# Mutating an antibody Fv against a Paenibacillus DinB-like protein

The starting design was an antibody Fv set against a DinB-like domain-containing protein from Paenibacillus, where it covered a loop and the neighbouring helices. All structures and binding effects here were computed rather than measured, and the predictions could be mistaken.

Target sequence: MNYSHFAKQLDITRGNLYKVLESVSETSADKQPVGFSNTIRWNVGHILTVAEMFIFNNLQTSGLPKEYTSLFAPGTKPSDWTGELIPLSTLLAQLQDQVVRIKQHVEIYSDETLPEPLKLGPVLQLNSMGEVCNLALYHEAMHTGFIHALKRIV

Starting design: VH: QVQLVQSGAEVKKPGSSVKVSCKASGGDIKKYLDSWVRQAPGQGLEYLGLIIIHSGRTKYNEKFKGRVTITADKSTSTAYMELSSLRSEDTAVYYCARAKRYFLDFDGLKYWGQGTMVTVSS VL: DVVMTQSPLSLPVTLGQPASISCRSSQSVVNWLGTTNLYWFQQRPGQSPRRLIYKVSNRDSGVPDRFSGSGSGTDFTLKISRVEAEDVGVYYCMQSNGNPTTFGQGTKLEIK

Here is the predicted structure of the unmutated complex.
């Protein structure tokens, strides 16, 4: 995998996410438009949490609180949340720190193949770190685009 | 092969702190994490936390958060565990264990040090 | 915390006979990517723990083939097909899926 291309693309994608969030208030982050099953806050936490799951696999070494899986992983929704919400400022700080951690990790392992394929459902199979990294970027960009859309209607 | 050598036994008073070292021979230190596990006399194993040696980032068992500090010196391939505010129930053998970390995996607690006896008594 | 419960805690065995140690976790030790982070250790008297089995069923190099691991989800087993005198010690299961890593209470294997 070409590490420098990945690192540049990650910076672009995260930079776009930070820019989109500049005008999002804590209140608007929780607005859920009719016909939508989630919110801006959920999508931000989801980007953060899924990137952590893909890149750092083992929650034992994760840099995120363990409860984020129950708040933001695939299959969760903001209507199930109880207790205090995670501030957007906290999620943004964690996103910025995560970029540092991802670059450091990916650079070390840039030439490794996976010892076993990563299976995502019955059809999708990933065989290399490059494929995992590409999927993580794709997923993040897709959700950043979704936040862009939500922002226009909340 | 990785061999782990720990610092020698220590006798401490309640309220003080102890710092145990763990030096590895061999291996590319960029890809290791170091974990600490203790065993009170006649008791089972208890996990304290880890450090990713290359980055210096740590993860602690919440039971010990605020009392345990794990650090590393990459140039010497040495990790350190410091436990503060010692109590008599902290009397235990303290082990370091190391794992090589892979992109999506690690080899668990494969390599173990010889253990360091820490005795806390008044 | 994920609680790991071993059974039995004391296991007297006649030489040459099989032994079986059960380990149950209070919740799944399978991560969202399908990896089962369950391990078995042997601690001989006066020694550091030694890893026997990683990721449920994989023997480490140098571990005799009379040792085998099995299980899934929350229920796991270590088996020794024919106990030898050198097998005396305490056996621990460990999960490293959740933080913190946790160990079972240990099973003391003795020759009777």
């Amino acid at each position: 995998m070409n590490y420098s291309h990945f690192a540049k693309q990650l910076d672009i994608t995260r930079g776009n996410l930070y820019k989109v969030l500049e005008s999002v208030s804590e209140t608007s982050a929780d607005k859920q438009p009719v016909g939508f099953s989630n919110t801006i806050r959920w999508n931000v936490g989801h980007i953060l949490t899924v990137a952590e799951m893909f890149i750092f696999n083992n929650l034992q070494t994760s840099g995120l609180p363990k409860e984020y899986t129950s708040l933001f992983a695939p299959g969760t929704k903001p209507s199930d949340w109880t207790g205090e919400l995670i501030p957007l400022s906290t999620l943004l700080a964690q996103l910025q720190d995560q970029v540092v951690r991802i670059k450091q990790h990916v650079e070390i392992y840039s030439d490794e193949t996976l010892p076993e394929p990563l299976k995502l459902g019955p059809v999708l199979q990933l065989n290399s770190m490059g494929e995992v990294c590409n999927l993580a970027l794709y997923h993040e960009a897709m959700h950043t685009g979704f936040i862009h859309a939500l922002k226009r209607i909340v | 092969q990785v061999q782990l050598v720990q610092s020698g036994a220590e006798v401490k008073k309640p309220g003080s702190s102890v710092k145990v070292s763990c030096k590895a021979s061999g291996g590319d230190i960029k890809k290791y994490l170091d974990s600490w596990v203790r065993q009170a006399p006649g008791q089972g194993l208890e996990y304290l936390g880890l450090i990713i040696i290359h980055s210096g980032r740590t993860k602690y068992n919440e039971k010990f958060k605020g009392r345990v500090t794990i650090t590393a010196d990459k140039s010497t391939s040495t990790a350190y565990m410091e436990l503060s505010s010692l109590r008599s129930e902290d009397t235990a053998v303290y082990y370091c264990a190391r794992a090589k970390r892979y992109f999506l995996d690690f080899d668990g607690l494969k390599y173990w040090g010889q253990g360091t006896m820490v005795t806390v008594s008044s | 915390d994920v609680v790991m419960t071993q059974s039995p805690l004391s296991l007297p065995v006649t030489l040459g006979q099989p032994a079986s140690i059960s380990c149950r976790s209070s919740q799944s030790v399978v991560n969202w990517l399908g990896t089962t982070n369950l391990y078995w250790f042997q601690q001989r008297p006066g020694q550091s723990p030694r890893r026997l089995i990683y990721k449920v069923s994989n023997r480490d190099s140098g571990v005799p083939d009379r040792f085998s691991g099995s299980g899934s989800g929350t229920d796991f087993t270590l088996k020794i097909s024919r106990v030898e005198a050198e097998d005396v010690g305490v056996y621990y299961c460990m999960q490293s899926n959740g933080n913190p890593t946790t160990f079972g209470q240990g099973t003391k294997l003795e020759i009777k």

Binder residues are marked HC (heavy chain) or LC (light chain) and numbered sequentially along each chain. Residues without a prefix belong to the target.

HC F103 lay in a largely hydrophobic pocket that included Y109, M129 and V132. Both chains met the target loop running from N57 to S62, while LC W32 rested on M53 and F54. Salt bridges joined HC K31 to E112 and HC R57 to D97. Each design below was made from, and compared with, the best so far, called the incumbent.

## Design 1: HC F103→V

Valine replaced HC F103, whose ring lay against I55, H105, Y109, M129, V132 and C133. The mutation was predicted to impair binding. No reliable placement emerged for the variant, so its contacts were unknown. Valine is hydrophobic but short, and probably could not reach far enough into the pocket.

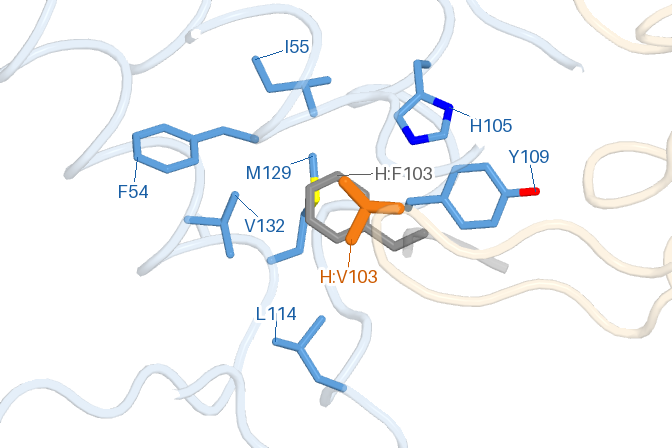
HC F103→V near H105, Y109, M129 and V132, with the old side chain gray, the new one orange and target residues blue. In every panel, a dashed line is a polar contact in that particular model; the text follows the consensus of the predictions, so the two can differ.

## Design 2: HC R57→N and HC Y102→K

HC R57 paired with D97 and leaned on the target's R101 despite their like charges, while HC Y102 only grazed H105, Y109 and E112. With asparagine and lysine in their places, the Fv was predicted to bind more weakly. Its structure was too uncertain to read. Losing the salt bridge was a plausible cause, but the two mutations could not be separated.

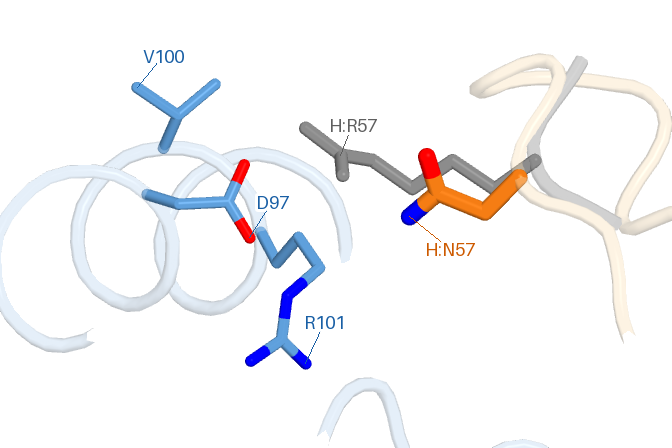
HC R57→N beside target residues D97, V100 and R101.

## Design 3: HC F106→L and LC N97→F

HC F106 had rested on N58, and LC N97 had made only faint contact with L59 and Q60. Together the mutations were predicted to stabilize the complex greatly, and this design became the incumbent.

LC F97 lay against N58 and L59 and formed backbone-to-backbone hydrogen bonds with L59 and Q60, whereas HC L106 just skimmed the loop. Elsewhere, HC R101 settled against H105 and Y109. The new ring may have helped the two backbones pair, although the smaller heavy-chain residue could also have contributed.

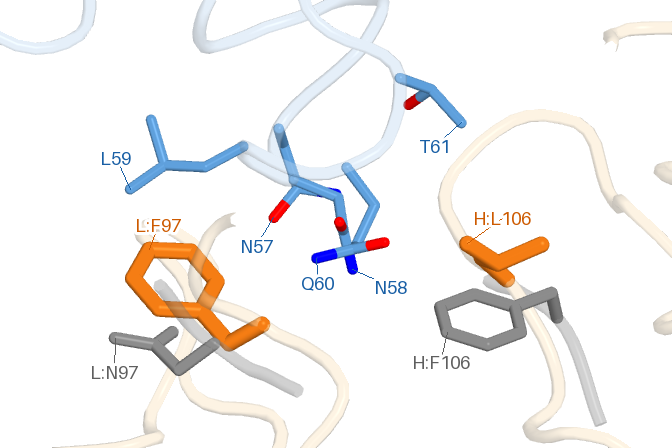
LC N97→F and HC F106→L along the target loop from N57 to T61.

## Design 4: HC L106→H and LC T101→D

HC L106 lightly touched N58, Q60 and T61, and LC T101 hydrogen-bonded to Q60. Substituting histidine and aspartate was predicted to destabilize the complex. The histidine gained packing and a hydrogen bond with N58, and the aspartate kept a bond to Q60, but LC G98 lost its backbone bond to Q60. Stripping water from the new polar groups may have cost more than their bonds repaid.

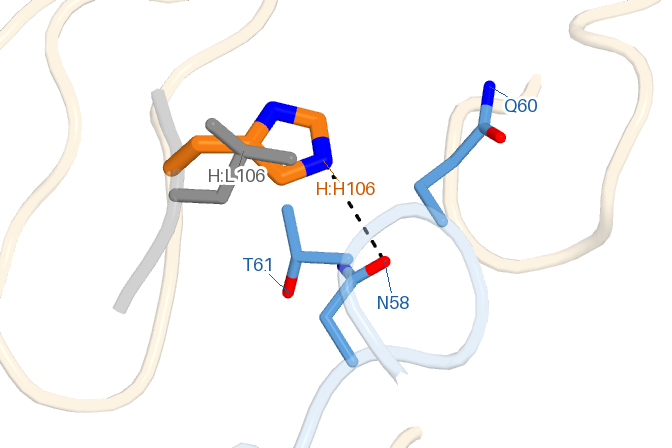
HC L106→H with N58, Q60 and T61.

## Design 5: LC N37→Y

Tyrosine replaced LC N37, which sat just within reach of N58. The variant was predicted to bind more tightly and took over as incumbent. The tyrosine itself only brushed N57 and N58, but LC N31 and LC W32 gained hydrogen bonds to the backbones of N57 and M53, respectively. The benefit may have been indirect, with the larger ring supporting its own loop.

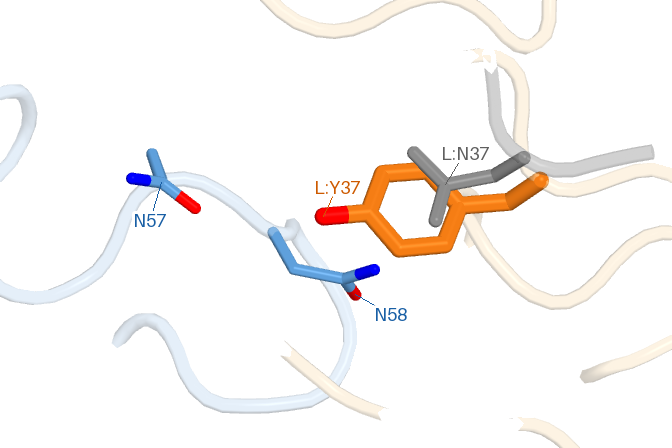
LC N37→Y next to N57 and N58.

## Design 6: HC K59→Y

HC K59 donated hydrogen bonds to the backbones of L59 and S62 and lay along Q60. Tyrosine here was predicted to impair binding. It bonded to the backbone of T61 instead and pressed against T61 and S62. A flexible lysine, whose charged tip can serve several carbonyls, probably suited this loop better than a rigid ring.

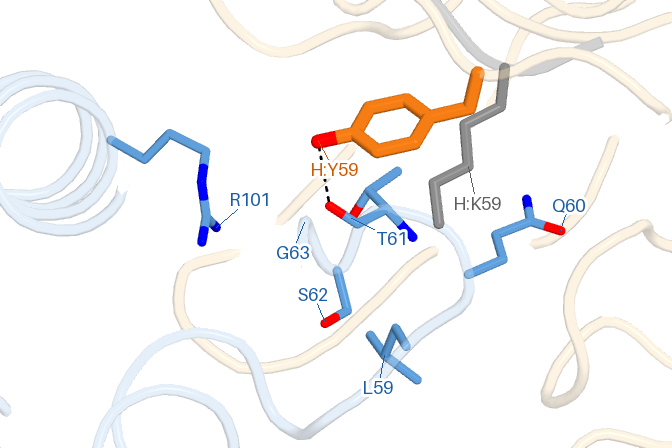
HC K59→Y beside the target stretch from L59 to G63.

## Design 7: LC S96→G

LC S96 hydrogen-bonded to N58 through its backbone. Removing the side chain was predicted to leave binding about the same, and the incumbent stayed. Glycine kept the bond, although a few contacts elsewhere dropped away, suggesting that the serine side chain had contributed little.

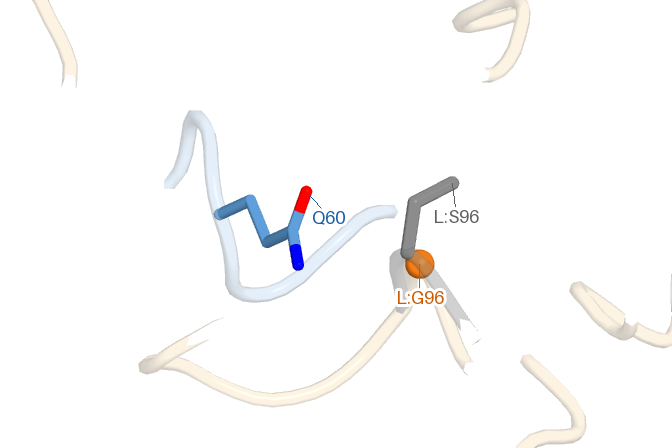
LC S96→G near Q60.

## Design 8: HC R57→D and LC L33→V

This design reversed the charge of HC R57, the partner of D97, and shortened LC L33, which rested on L118. It was predicted to bind more weakly. Valine still reached L118, but aspartate lost the salt bridge and scarcely met the target's R101. Placing an acid near D97 was the likelier problem, though neither mutation was tested alone.

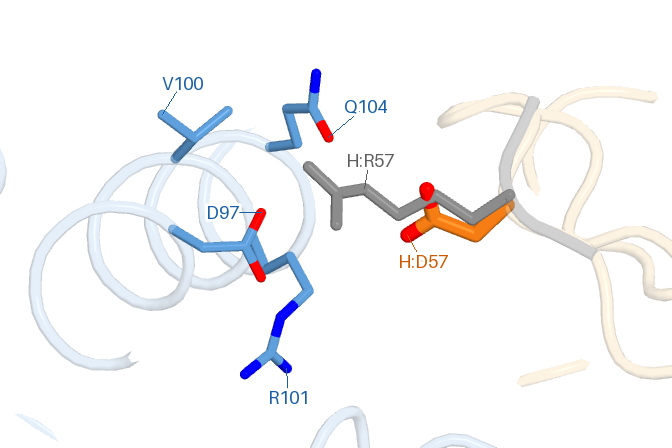
HC R57→D among target residues D97, V100, R101 and Q104.

## Design 9: HC S55→T

HC S55 made marginal contact with Q104, and threonine added a methyl group to it. The change was predicted to destabilize the complex. Threonine touched Q104 just as lightly, so its own contacts did not explain the result. A small loop shift was possible, since neighbouring HC H54 no longer packed against Q104.

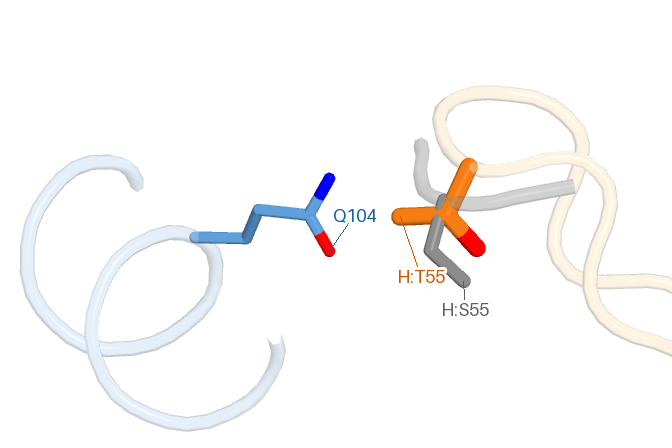
HC S55→T facing Q104.

## Design 10: HC Y102→G and HC L104→S

HC Y102 grazed H105 and Y109, while HC L104 packed against L114 and V132 and made a backbone hydrogen bond to N57. Shrinking both was predicted to impair binding severely. Serine kept neither that packing nor the bond, and glycine remained in slight contact. Lost hydrophobic burial and a floppier loop could both have played a part.

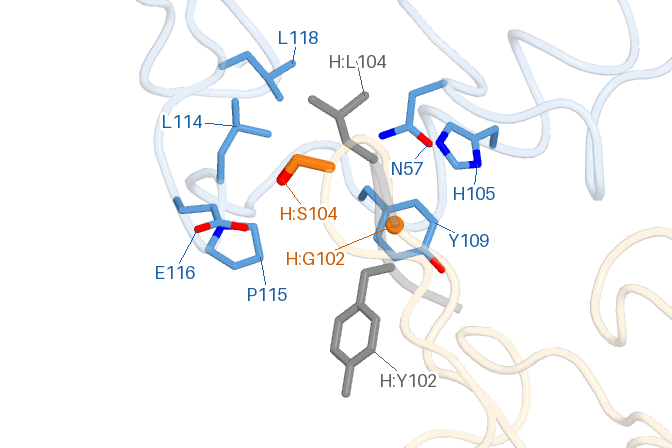
HC L104→S and HC Y102→G with N57, H105, Y109 and L114.

## Design 11: HC H54→Q and HC R57→N

HC H54 lay against Q104 and I108, and HC R57 bridged to D97. With amides at both positions, the Fv was predicted to bind more weakly. Glutamine retained only the I108 contact, and asparagine gave up the salt bridge. Every design lacking this arginine had now fallen behind, which suggested that it mattered, although each carried a second mutation.

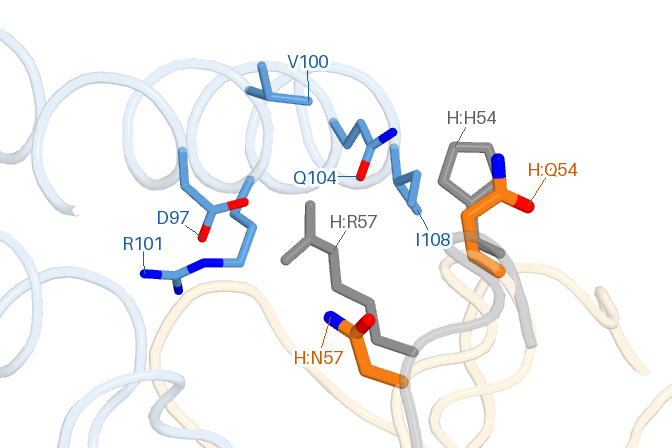
HC R57→N and HC H54→Q near target residues D97, R101, Q104 and I108.

## Design 12: HC F103→W

In the incumbent, HC F103 nestled among H105, Y109, M129, V132 and C133. Enlarging it to tryptophan was predicted to destabilize the complex. The new residue reached L114 and added a backbone hydrogen bond to E112, but stopped packing against H105 and C133. The broader ring probably could not seat as well in the pocket.

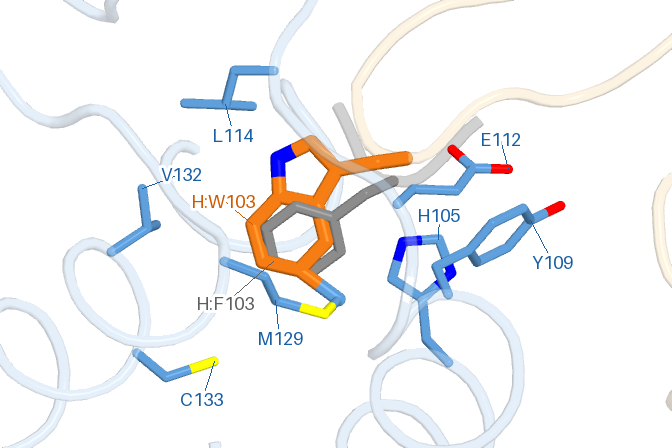
HC F103→W surrounded by H105, Y109, L114, M129 and V132.

## Design 13: HC L33→N

Asparagine replaced HC L33, which rested on T61. This mutation was predicted to impair binding. The new side chain hardly reached L59 or T61, and both HC L50 and HC K59 lost their packing against Q60. Leucine likely offered the methyl group of T61 a nonpolar surface that an amide could not.

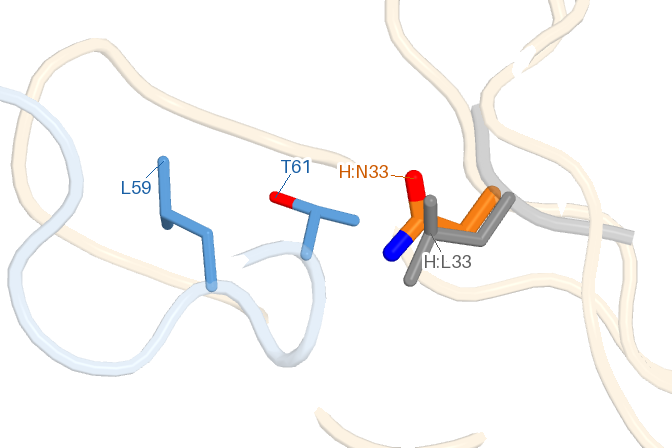
HC L33→N beside L59 and T61.

## Design 14: HC F103→M and LC S96→Y

HC F103 occupied the pocket by Y109 and M129, and LC S96 offered only its backbone bond to N58. The pair of mutations was predicted to improve binding, and both were carried into a new incumbent.

Methionine kept the backbone bond to H105 and lay against V106, Y109 and M129. Tyrosine kept the bond to N58 and added packing against Q60, while HC Y102 gained a backbone bond to H105. Either a more adaptable pocket residue or better cover for Q60 could have explained the gain.

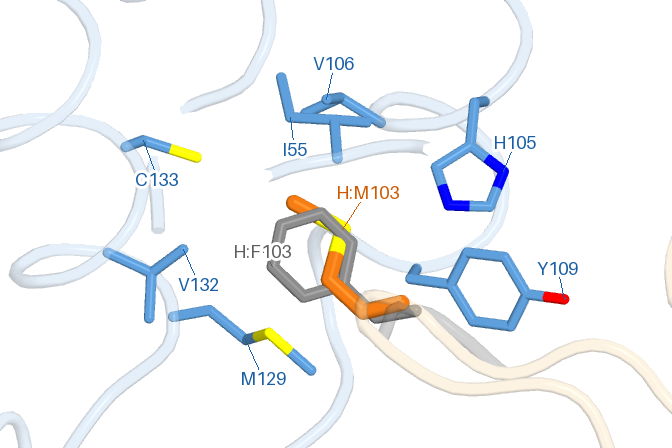
HC F103→M among H105, V106, Y109 and M129.

## Design 15: HC M103→F

HC M103, in contact with V106, Y109 and M129, reverted to phenylalanine while LC Y96 remained. Binding was predicted to be essentially unchanged, so the incumbent kept its methionine. The ring made the same contacts and also packed against H105, L114 and V132, but HC R101 and HC Y102 lost hydrogen bonds to H105. With the two pocket residues roughly interchangeable, LC S96→Y was the likely source of the previous gain.

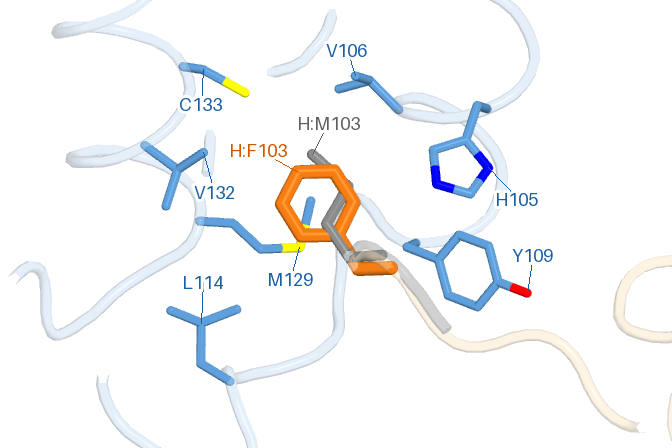
HC M103→F with H105, V106, Y109, L114, M129 and V132.

## Design 16: HC H54→L and LC F97→S

HC H54 touched I108, and LC F97 covered N58 and L59 while pairing with the L59 backbone. The double mutant was predicted to bind far more weakly. Leucine preserved the I108 contact, but serine lost both the packing and the backbone bond. As in design 3, this pointed to the value of the light-chain ring without isolating it.

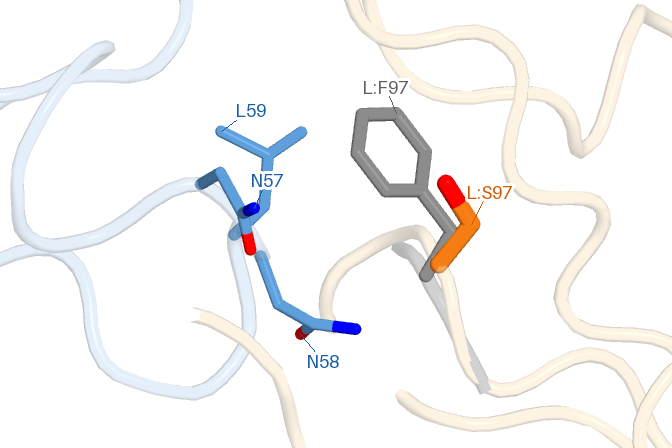
LC F97→S next to N57, N58 and L59.

## Design 17: HC Y102→P

Proline replaced HC Y102, whose backbone hydrogen-bonded to H105. The mutation was predicted to destabilize the complex greatly, and no dependable bound structure was obtained. Proline lacks an amide hydrogen and restricts backbone angles, so it may have distorted the loop that carried HC M103 into the pocket.

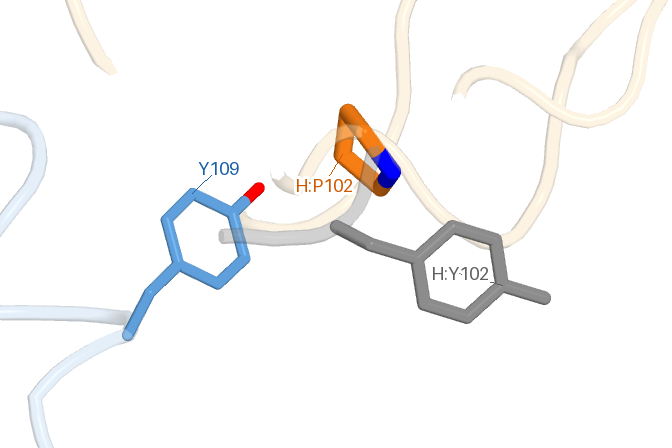
HC Y102→P near Y109.

## The final incumbent

Design 14 was the best overall, with a confidently modelled interface, and was predicted to bind far more tightly than the start. It carried HC F103→M, HC F106→L, LC N37→Y, LC S96→Y and LC N97→F.

Final design: VH: QVQLVQSGAEVKKPGSSVKVSCKASGGDIKKYLDSWVRQAPGQGLEYLGLIIIHSGRTKYNEKFKGRVTITADKSTSTAYMELSSLRSEDTAVYYCARAKRYMLDLDGLKYWGQGTMVTVSS VL: DVVMTQSPLSLPVTLGQPASISCRSSQSVVNWLGTTYLYWFQQRPGQSPRRLIYKVSNRDSGVPDRFSGSGSGTDFTLKISRVEAEDVGVYYCMQYFGNPTTFGQGTKLEIK

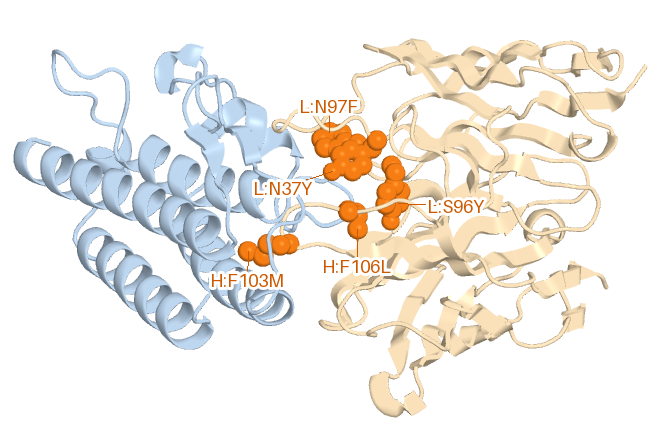
The whole final complex, with the target pale blue, the binder pale orange and side chains that differ from the start as orange spheres.

## What this target wants from a binder

Along the loop from N57 to S62, the predictions favored backbone hydrogen bonds combined with aromatic packing, as supplied by LC Y96 and LC F97, with LC Y37 apparently in support. From the heavy-chain side, they favored a lysine at HC 59 to meet the loop's backbone and a nonpolar leucine at HC 33.

In the pocket by Y109 and M129, they favored methionine or phenylalanine at HC 103, with valine seemingly too small and tryptophan too bulky. Paired mutations also suggested keeping a hydrophobic residue at HC 104 and an arginine at HC 57, opposite D97.

The predictions argued against proline at HC 102 and threonine at HC 55. Less directly, they disfavored small polar replacements for LC F97 or HC L104, and the combination of histidine at HC 106 with aspartate at LC 101. Extra contacts alone did not ensure tighter predicted binding, and side chains seemed to do best when they fitted the surface while leaving nearby backbone hydrogen bonds intact.